# A minibinder on the strand edge of a Pseudomonas hydrolase

Our target is a nitrilase-related carbon-nitrogen hydrolase from an unclassified Pseudomonas, possibly just one domain of it: QQVVVADTPVGRLGLSVCYDLRFAELYTRLREAGAELISAPSAFTAVTGAAHWEVLVRARAIETQCYLLAAAQGGMHPGPRETYGHSLLVDPWGRILAEQASGEGVLFAQRDAEEQASIRQRMPVAGHRRFSVSTAPRPITLE

And here is the 64-residue minibinder we start from: QEKKEIVVVIFRSGDDDDDEPEYFILFSKNDEDRDKIEEELKKRFKGDPDLFKKVLKQLDSYLQ

Predicted starting complex, target first:
């Protein structure tokens, strides 16, 4: 398991490699590593997606104060298995900037770095944690 | 000249049963990169001209 944050022309991008959107702590680690945007691909089933996908994506954006770039697989697959879709771009305030229900396509958004900084200044959530849970005896960086 | 930071997420349906959609993320610092964005979209949607035309309309509408 690895926390990766890369420099891009529009900000620091946290890569959600092998992360499940249901694990809030991993997204918090991306914010702590300096992410300003996070990629969060998923293939939620149609049932769990309808119940959880949008609220989870928005919650992760709100709690990390990052843009969430959430590509989501949708449709019927062998086995049989149906996935939910609804690719989303969400801003650090939790607003949905763009959505596509299913199929191949493209979503566009503009990052407003000044607005993001203002949100983080007005609500410095990363510095106000009251609890943490650790299962490791020492901190390590996984590569 | 005013700086516009544009994020483009390109996604495609995966061909296998893995839980990961195929996607790409493009970044542009300003709207002067419109031709660069178009070239990348053309490459990604080369096999589906109707979808490429739709996507290009979305881009032009977004940049308006």

Let's get our bearings. The binder's first strand pairs, backbone to backbone, with the target strand running from Gly105 to Arg111. Its second strand lies across target residues including Val10, Pro41, Leu69 and Ala71, and its two helices sit against the target stretch from Glu104 to Gln110.

Every structure and binding outcome here is a computed prediction, with no experimental measurement behind it. A script chooses the replacements, always in the binder, and we compare each design with the working design, the best one so far.

## Around the target's Gly105 and Ala71

We begin with asparagine in place of Phe45. One would expect this design to bind more weakly than the working design, so we keep the phenylalanine. In the first helix, Phe45 rests against the target's Gly105. Glycine leaves its backbone exposed, and a flat ring may cover it better than a small amide. But the variant yields no reliable pose, so that is only an inference.

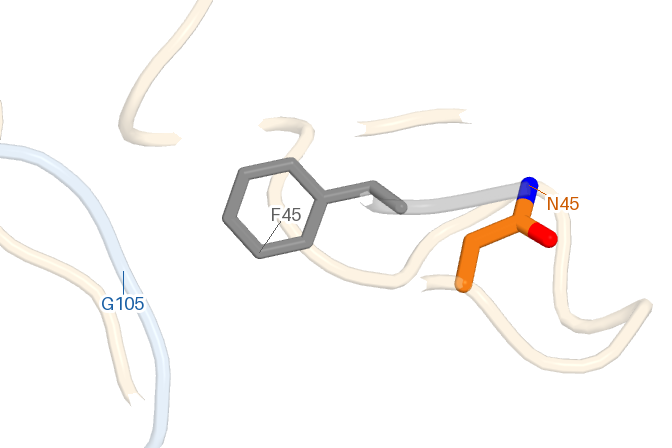
Asparagine in place of Phe45 beside the target's Gly105, laid onto the earlier pose, with the old side chain gray, the new one orange and the target blue. The close-ups each come from a single predicted structure, whose polar contacts are dashed; only those that persist from model to model count as bonds in the text.

Now take alanine in place of Arg12, valine in place of Glu20 and glycine in place of Leu51. Predicted affinity turns out far lower, and we discard all three. Arg12 forms a salt bridge with the target's Glu104, Leu51 leans on that same glutamate, and Glu20 only grazes the target's Ala43. Losing both partners of Glu104 could be costly, and glycine tends to loosen a helix. Without a trustworthy pose or separate variants, we cannot assign the blame.

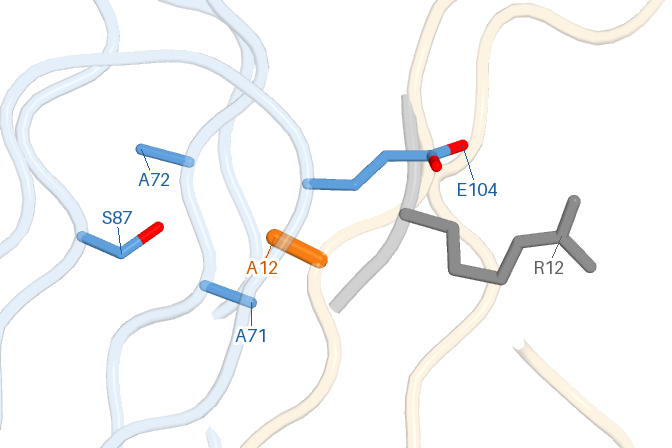
Alanine in place of Arg12, laid onto the earlier pose, with the target's Ala71, Ala72, Ser87 and Glu104.

With tyrosine in place of Asp19, the predicted affinity shows no real departure from the working design, which stays. This loop aspartate touches the target's Ala43 and pairs with its Arg81, whereas tyrosine merely brushes its Gln73. Elsewhere, the binder's Ile25 gains some packing while Arg12 and Pro21 lose some. Apparently this salt bridge is dispensable here.

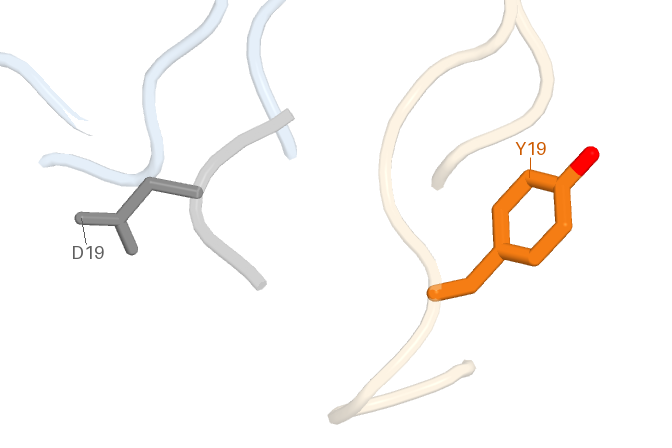
Tyrosine in place of Asp19, with the old binder laid onto the new pose and no target residue near enough to draw.

As for threonine in place of Ile10, with leucine in place of both Phe11 and Tyr23, the binder is predicted to bind about as well as before, and nothing is carried forward. Thr10 settles against the target's Val106, which isoleucine hardly reached. Leu11 keeps the backbone bond to the target's Gly105 and packs on its Ala71, Ser87 and Leu107, a narrower footprint than the ring's. Leu23 keeps the target's Ala71 but gives up Ser39 and Pro41. Smaller nonpolar side chains seem acceptable, though gains could be masking losses.

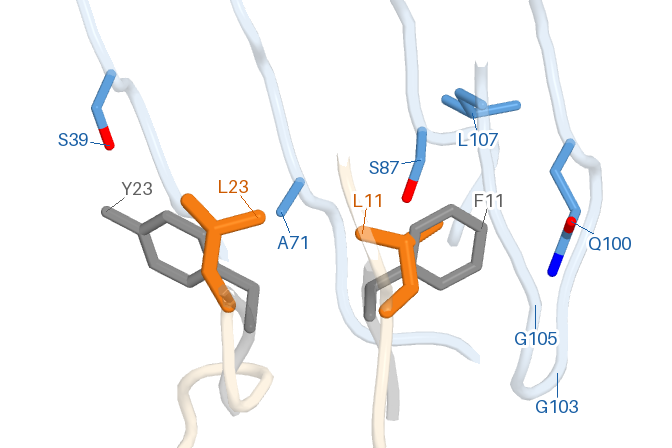
Leucine in place of Phe11 and Tyr23, among target residues including Ser39, Ala71, Ser87 and Leu107.

Next come leucine in place of Ile10, proline in place of Asp17 and tryptophan in place of Leu59. The predicted consequence is weakened binding, so we stay where we are. Ile10 has little target contact, Asp17 touches the target's Pro78, and Leu59 lies against its Phe108. Proline might constrain the loop, or tryptophan might crowd the helix, but no dependable pose emerges to tell us.

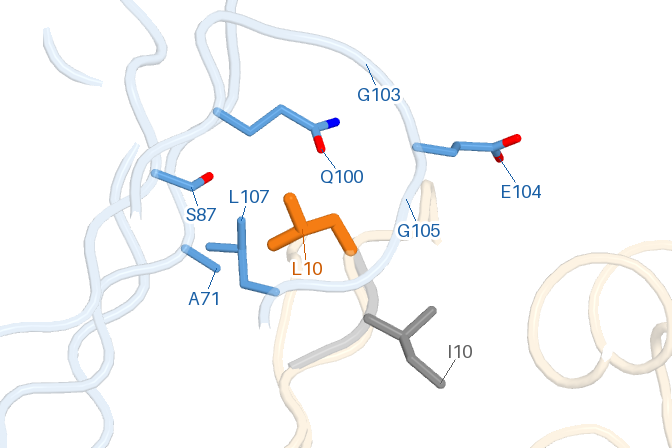
Leucine in place of Ile10, with target residues including Glu104, Gly105 and Leu107.

What about isoleucine in place of Tyr23, on its own? We would expect binding just as tight, and the working design stands. Isoleucine holds on to the target's Pro41 and Ala71 while losing the packing and hydrogen bond with its Ser39. That suggests the tyrosine hydroxyl contributes little.

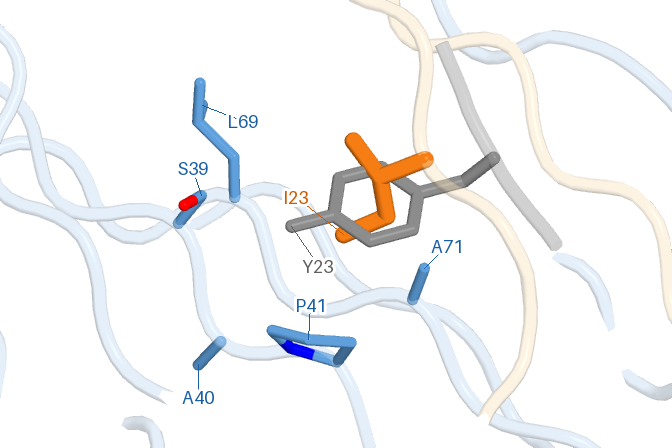
Isoleucine in place of Tyr23, near the target's Ser39, Pro41, Leu69 and Ala71.

## The two ends of the binder

With glycine in place of Glu5, predicted affinity comes out higher, and this becomes the working design. Glutamate packs on the target's Val10 and forms a salt bridge with its Arg111. Glycine keeps only the backbone bond to Arg111. But look next door: the binder's Lys3 now makes a backbone bond to the target's Ala113 and a salt bridge to its Glu114. Perhaps glycine's flexibility lets the pairing extend. The gain comes even though the binder's Pro21 loses some packing and Tyr23 loses its hydrogen bond.

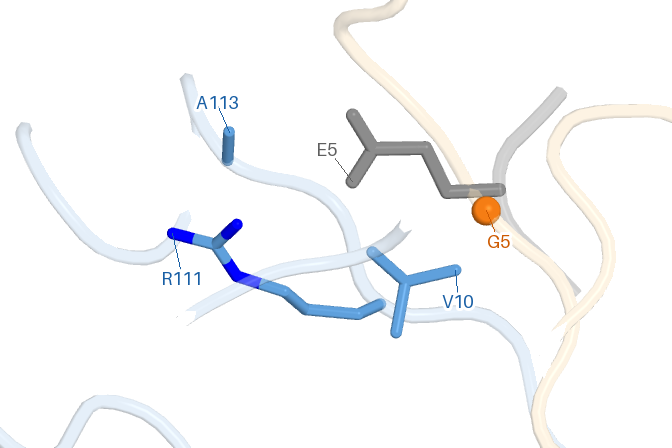
Glycine in place of Glu5, with the target's Val10, Arg111 and Ala113.

For asparagine in place of Tyr62, the prediction is a decline from the working design, so tyrosine stays. From the second helix, it packs on the target's Phe108 and Ala109 and hydrogen-bonds to the backbone of Ala109 and Gln110. Asparagine still reaches Phe108 and Gln110 but lets go of Ala109. The binder's Lys3 also loses its new contacts, and extra packing by Val8, Ile10 and Phe27 seems not to compensate. The long ring may help secure this end of the pairing.

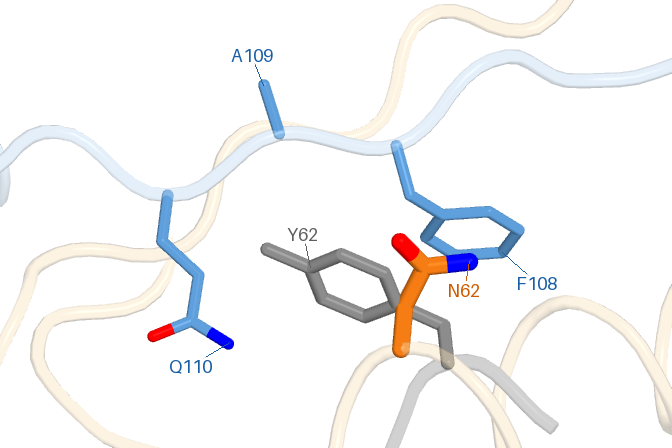
Asparagine in place of Tyr62, against the target's Phe108, Ala109 and Gln110.

As for serine in place of both Gln1 and Lys3, with alanine in place of Val55, the binder ends up with better predicted binding, and we carry all three forward. Position 1 has no lasting target contact either way. Ser3 trades the salt bridge for a hydrogen bond to the target's Asp112, still touching Glu114 and bonding to the backbone of Ala113. Ala55 largely withdraws from the target's Val106, which the binder's Leu41 now reaches. Either rearrangement could help, and we cannot separate them.

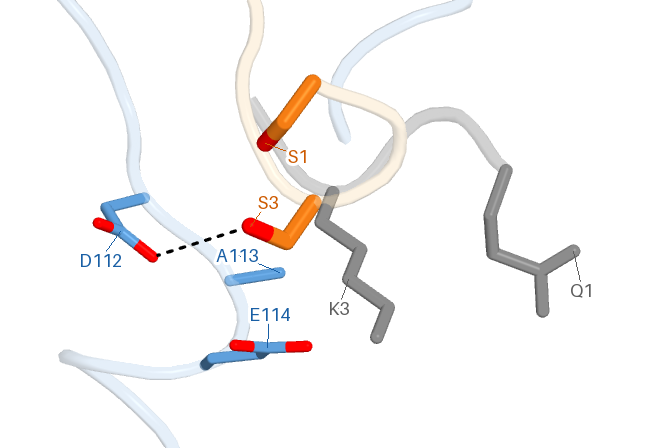
Serine in place of Lys3 and Gln1, with the target's Asp112, Ala113 and Glu114.

## The binder's two strands

Here is tryptophan in place of Tyr23. The modelled consequence is weaker binding, and we keep tyrosine. Both rings pack on the target's Pro41 and Ala71, and tryptophan adds its Ser39, so the contacts don't explain the drop. Since smaller side chains were tolerated earlier, the indole may simply be too bulky.

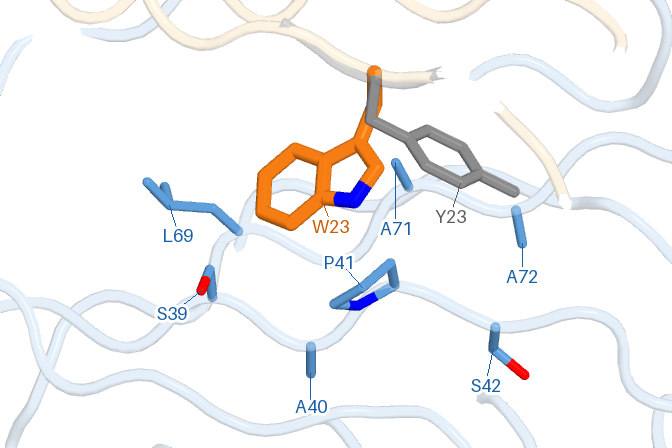
Tryptophan in place of Tyr23, among target residues including Ser39, Pro41 and Ala71.

With glutamine in place of Val9, one would expect a looser hold on the target, so valine remains. Both bond to the backbone of the target's Leu107 and pack on its Leu89, and glutamine also reaches its Ala71. However, the binder's Phe11 loses contact with the target's Ser87, Val106 and Leu107. A longer, polar side chain probably suits this greasy spot poorly and disturbs its neighbour.

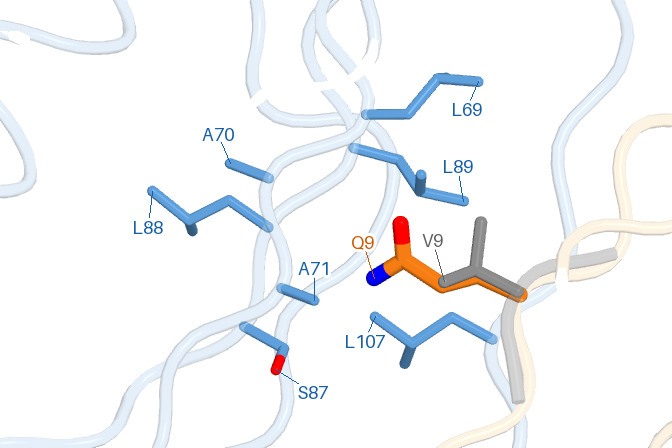
Glutamine in place of Val9, near the target's Ala71, Leu89 and Leu107.

Predicted affinity with isoleucine in place of Val7 is essentially unchanged, and so is the working design. Isoleucine keeps the backbone bond to the target's Ala109 and the packing on its Leu69, adding Leu37 and Arg111, while the binder's Pro21 slips off the target's Gln73. There seems to be room for another methyl group, but no reward.

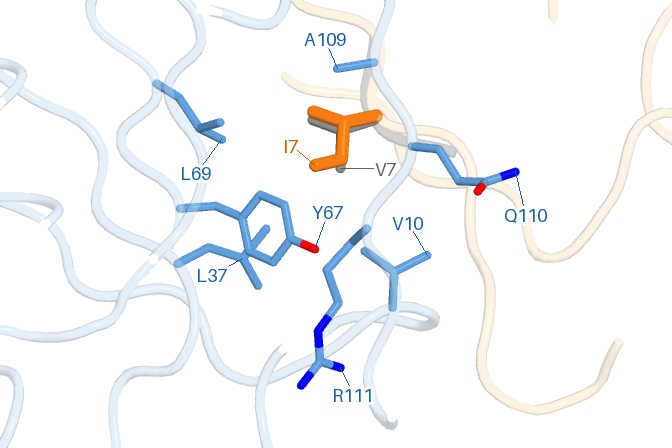
Isoleucine in place of Val7, with target residues including Leu37, Leu69, Ala109 and Arg111.

For tyrosine in place of Glu22, the computed affinity falls below that of the working design, and we drop it. Neither side chain on this second-strand position stays in touch with the target, so the contacts leave the result unexplained.

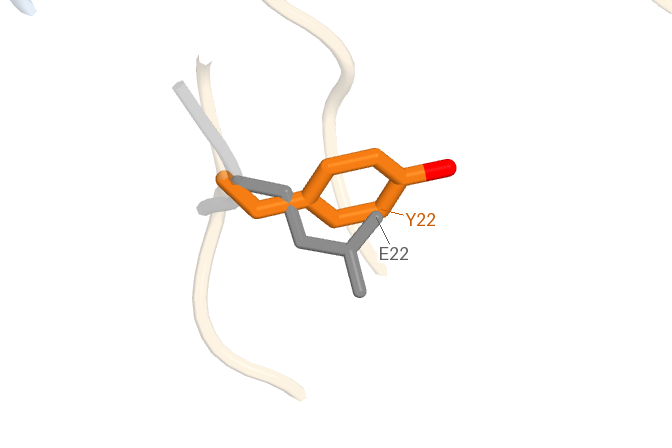
Tyrosine in place of Glu22, with no target residue close enough to draw.

As for lysine in place of Phe11, the binder is predicted to bind worse, and phenylalanine stays. The ring nestles among the target's Ser87, Gln100 and Gly103 through Leu107. Lysine keeps the backbone bond to Gly105 and finds a hydrogen bond to the backbone of the target's Ala72, but the packing disappears. Recall that leucine retained some of it. This pocket appears to prefer nonpolar bulk to a charge.

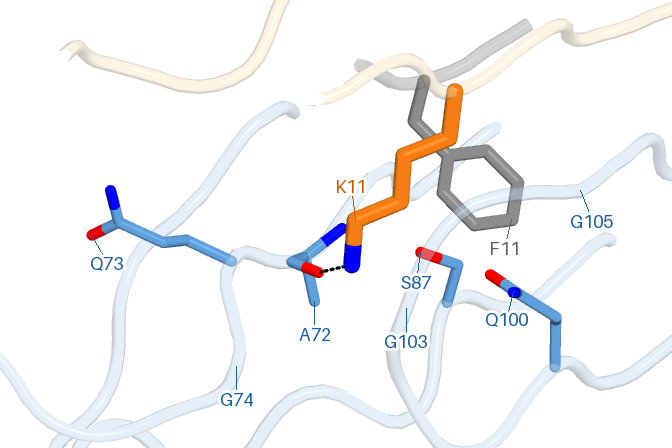
Lysine in place of Phe11, with target residues including Ala72, Ser87, Gln100 and Gly105.

Now consider histidine in place of Phe27. The expected consequence is reduced binding, so we leave it behind. Phenylalanine covers the target's Thr8, Pro9, Val10 and Leu13. Histidine keeps Pro9 and Val10, even hydrogen-bonding to the proline's backbone, but leaves the others. Although the binder's Ile25 and Val7 pick up contacts there, a smaller, polar ring seems a poorer cover for this mostly hydrophobic patch.

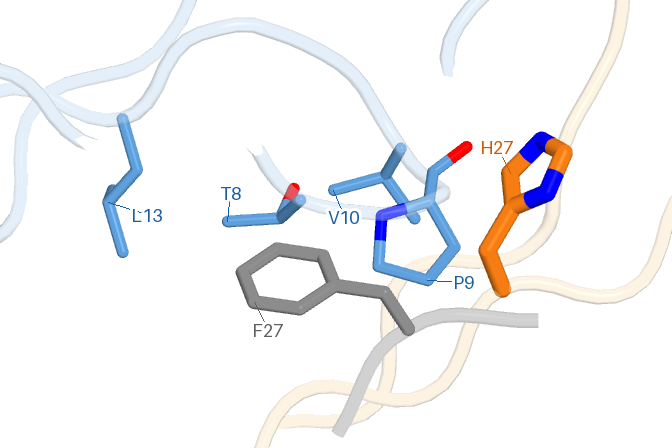
Histidine in place of Phe27, over the target's Thr8, Pro9, Val10 and Leu13.

Glutamine in place of Val9 returns, with valine in place of Pro21 and serine in place of Gln58. We would expect this design to bind less tightly, and none of it is kept. Gln9 lies against the target's Leu69, Ala71 and Leu89, and Val21 touches its Gln73 as proline did. Ser58 still meets the target's Phe108 but loses the hydrogen bond to the Val106 backbone, and the binder's Tyr62 loses its bond to Ala109. Gln9 was unfavorable alone, so we cannot fault the other two.

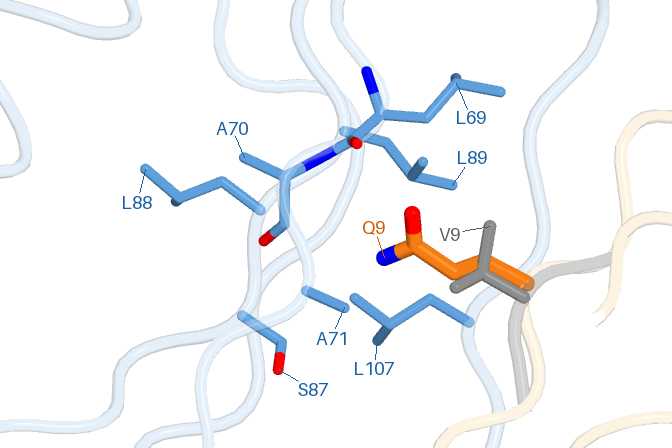
Glutamine in place of Val9, with target residues including Leu69, Ala71 and Leu89.

## The loop between the strands

With methionine in place of Glu20, predicted affinity turns out higher, and we adopt it. Glutamate has no persistent target contact, whereas methionine reaches the target's Cys18, Pro41, Ser42 and Ala43. Beside it, the binder's Asp19 packs on the target's His77 and Thr83 and forms a salt bridge with Arg81, though Pro21 leaves Gln73. A flexible, nonpolar side chain plausibly anchors the loop where a charge could not settle.

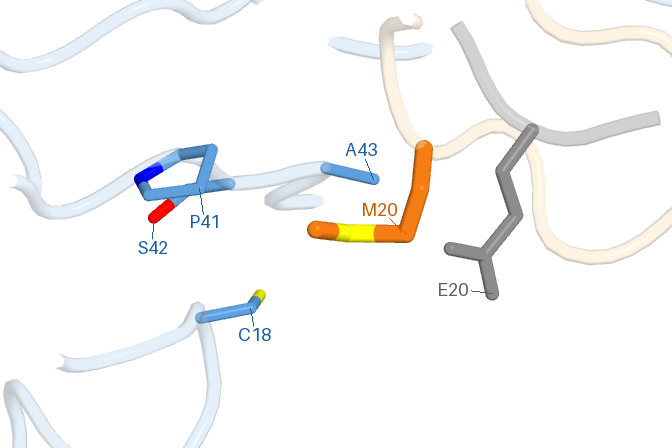
Methionine in place of Glu20, against the target's Cys18, Pro41, Ser42 and Ala43.

## What this target wants

That last design is the best overall, with a confidently modelled interface and far better predicted binding than the start. It carries Ser1, Ser3, Gly5, Met20 and Ala55: SESKGIVVVIFRSGDDDDDMPEYFILFSKNDEDRDKIEEELKKRFKGDPDLFKKALKQLDSYLQ

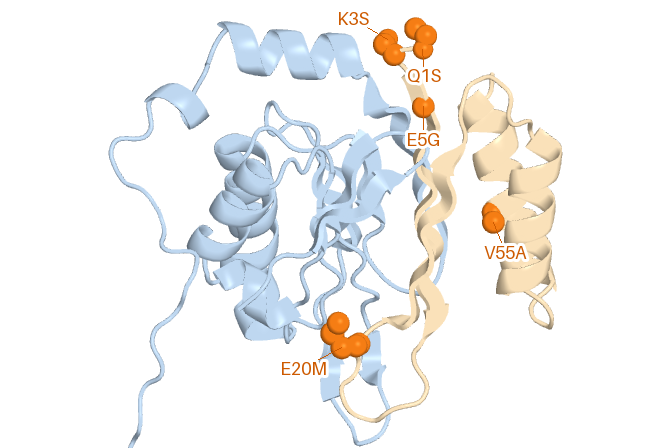
The whole final complex, target pale blue and binder pale orange, with side chains that differ from the start as orange spheres.

The predictions favor backbone pairing through binder positions 3, 5, 7, 9 and 11, along the target from Ala113 back to Gly105. They favor glycine at 5, valine or isoleucine at 7, valine at 9 and nonpolar bulk at 11. Serine at 3 fits too, though it was never tested alone.

Around that strand, they favor methionine at binder position 20, tyrosine or a medium nonpolar residue at 23, phenylalanine at 27 and 45, and tyrosine at 62. Keeping Arg12 and Leu51 beside the target's Glu104 looks prudent, on evidence from a combined change.

What they discourage is polar or charged replacements at binder positions 9, 11, 27 and 45, asparagine at 62, tryptophan at 23 and tyrosine at 22. In these models, a new hydrogen bond does not make up for lost nonpolar packing at 11 or 27, and a salt bridge can be worth giving up.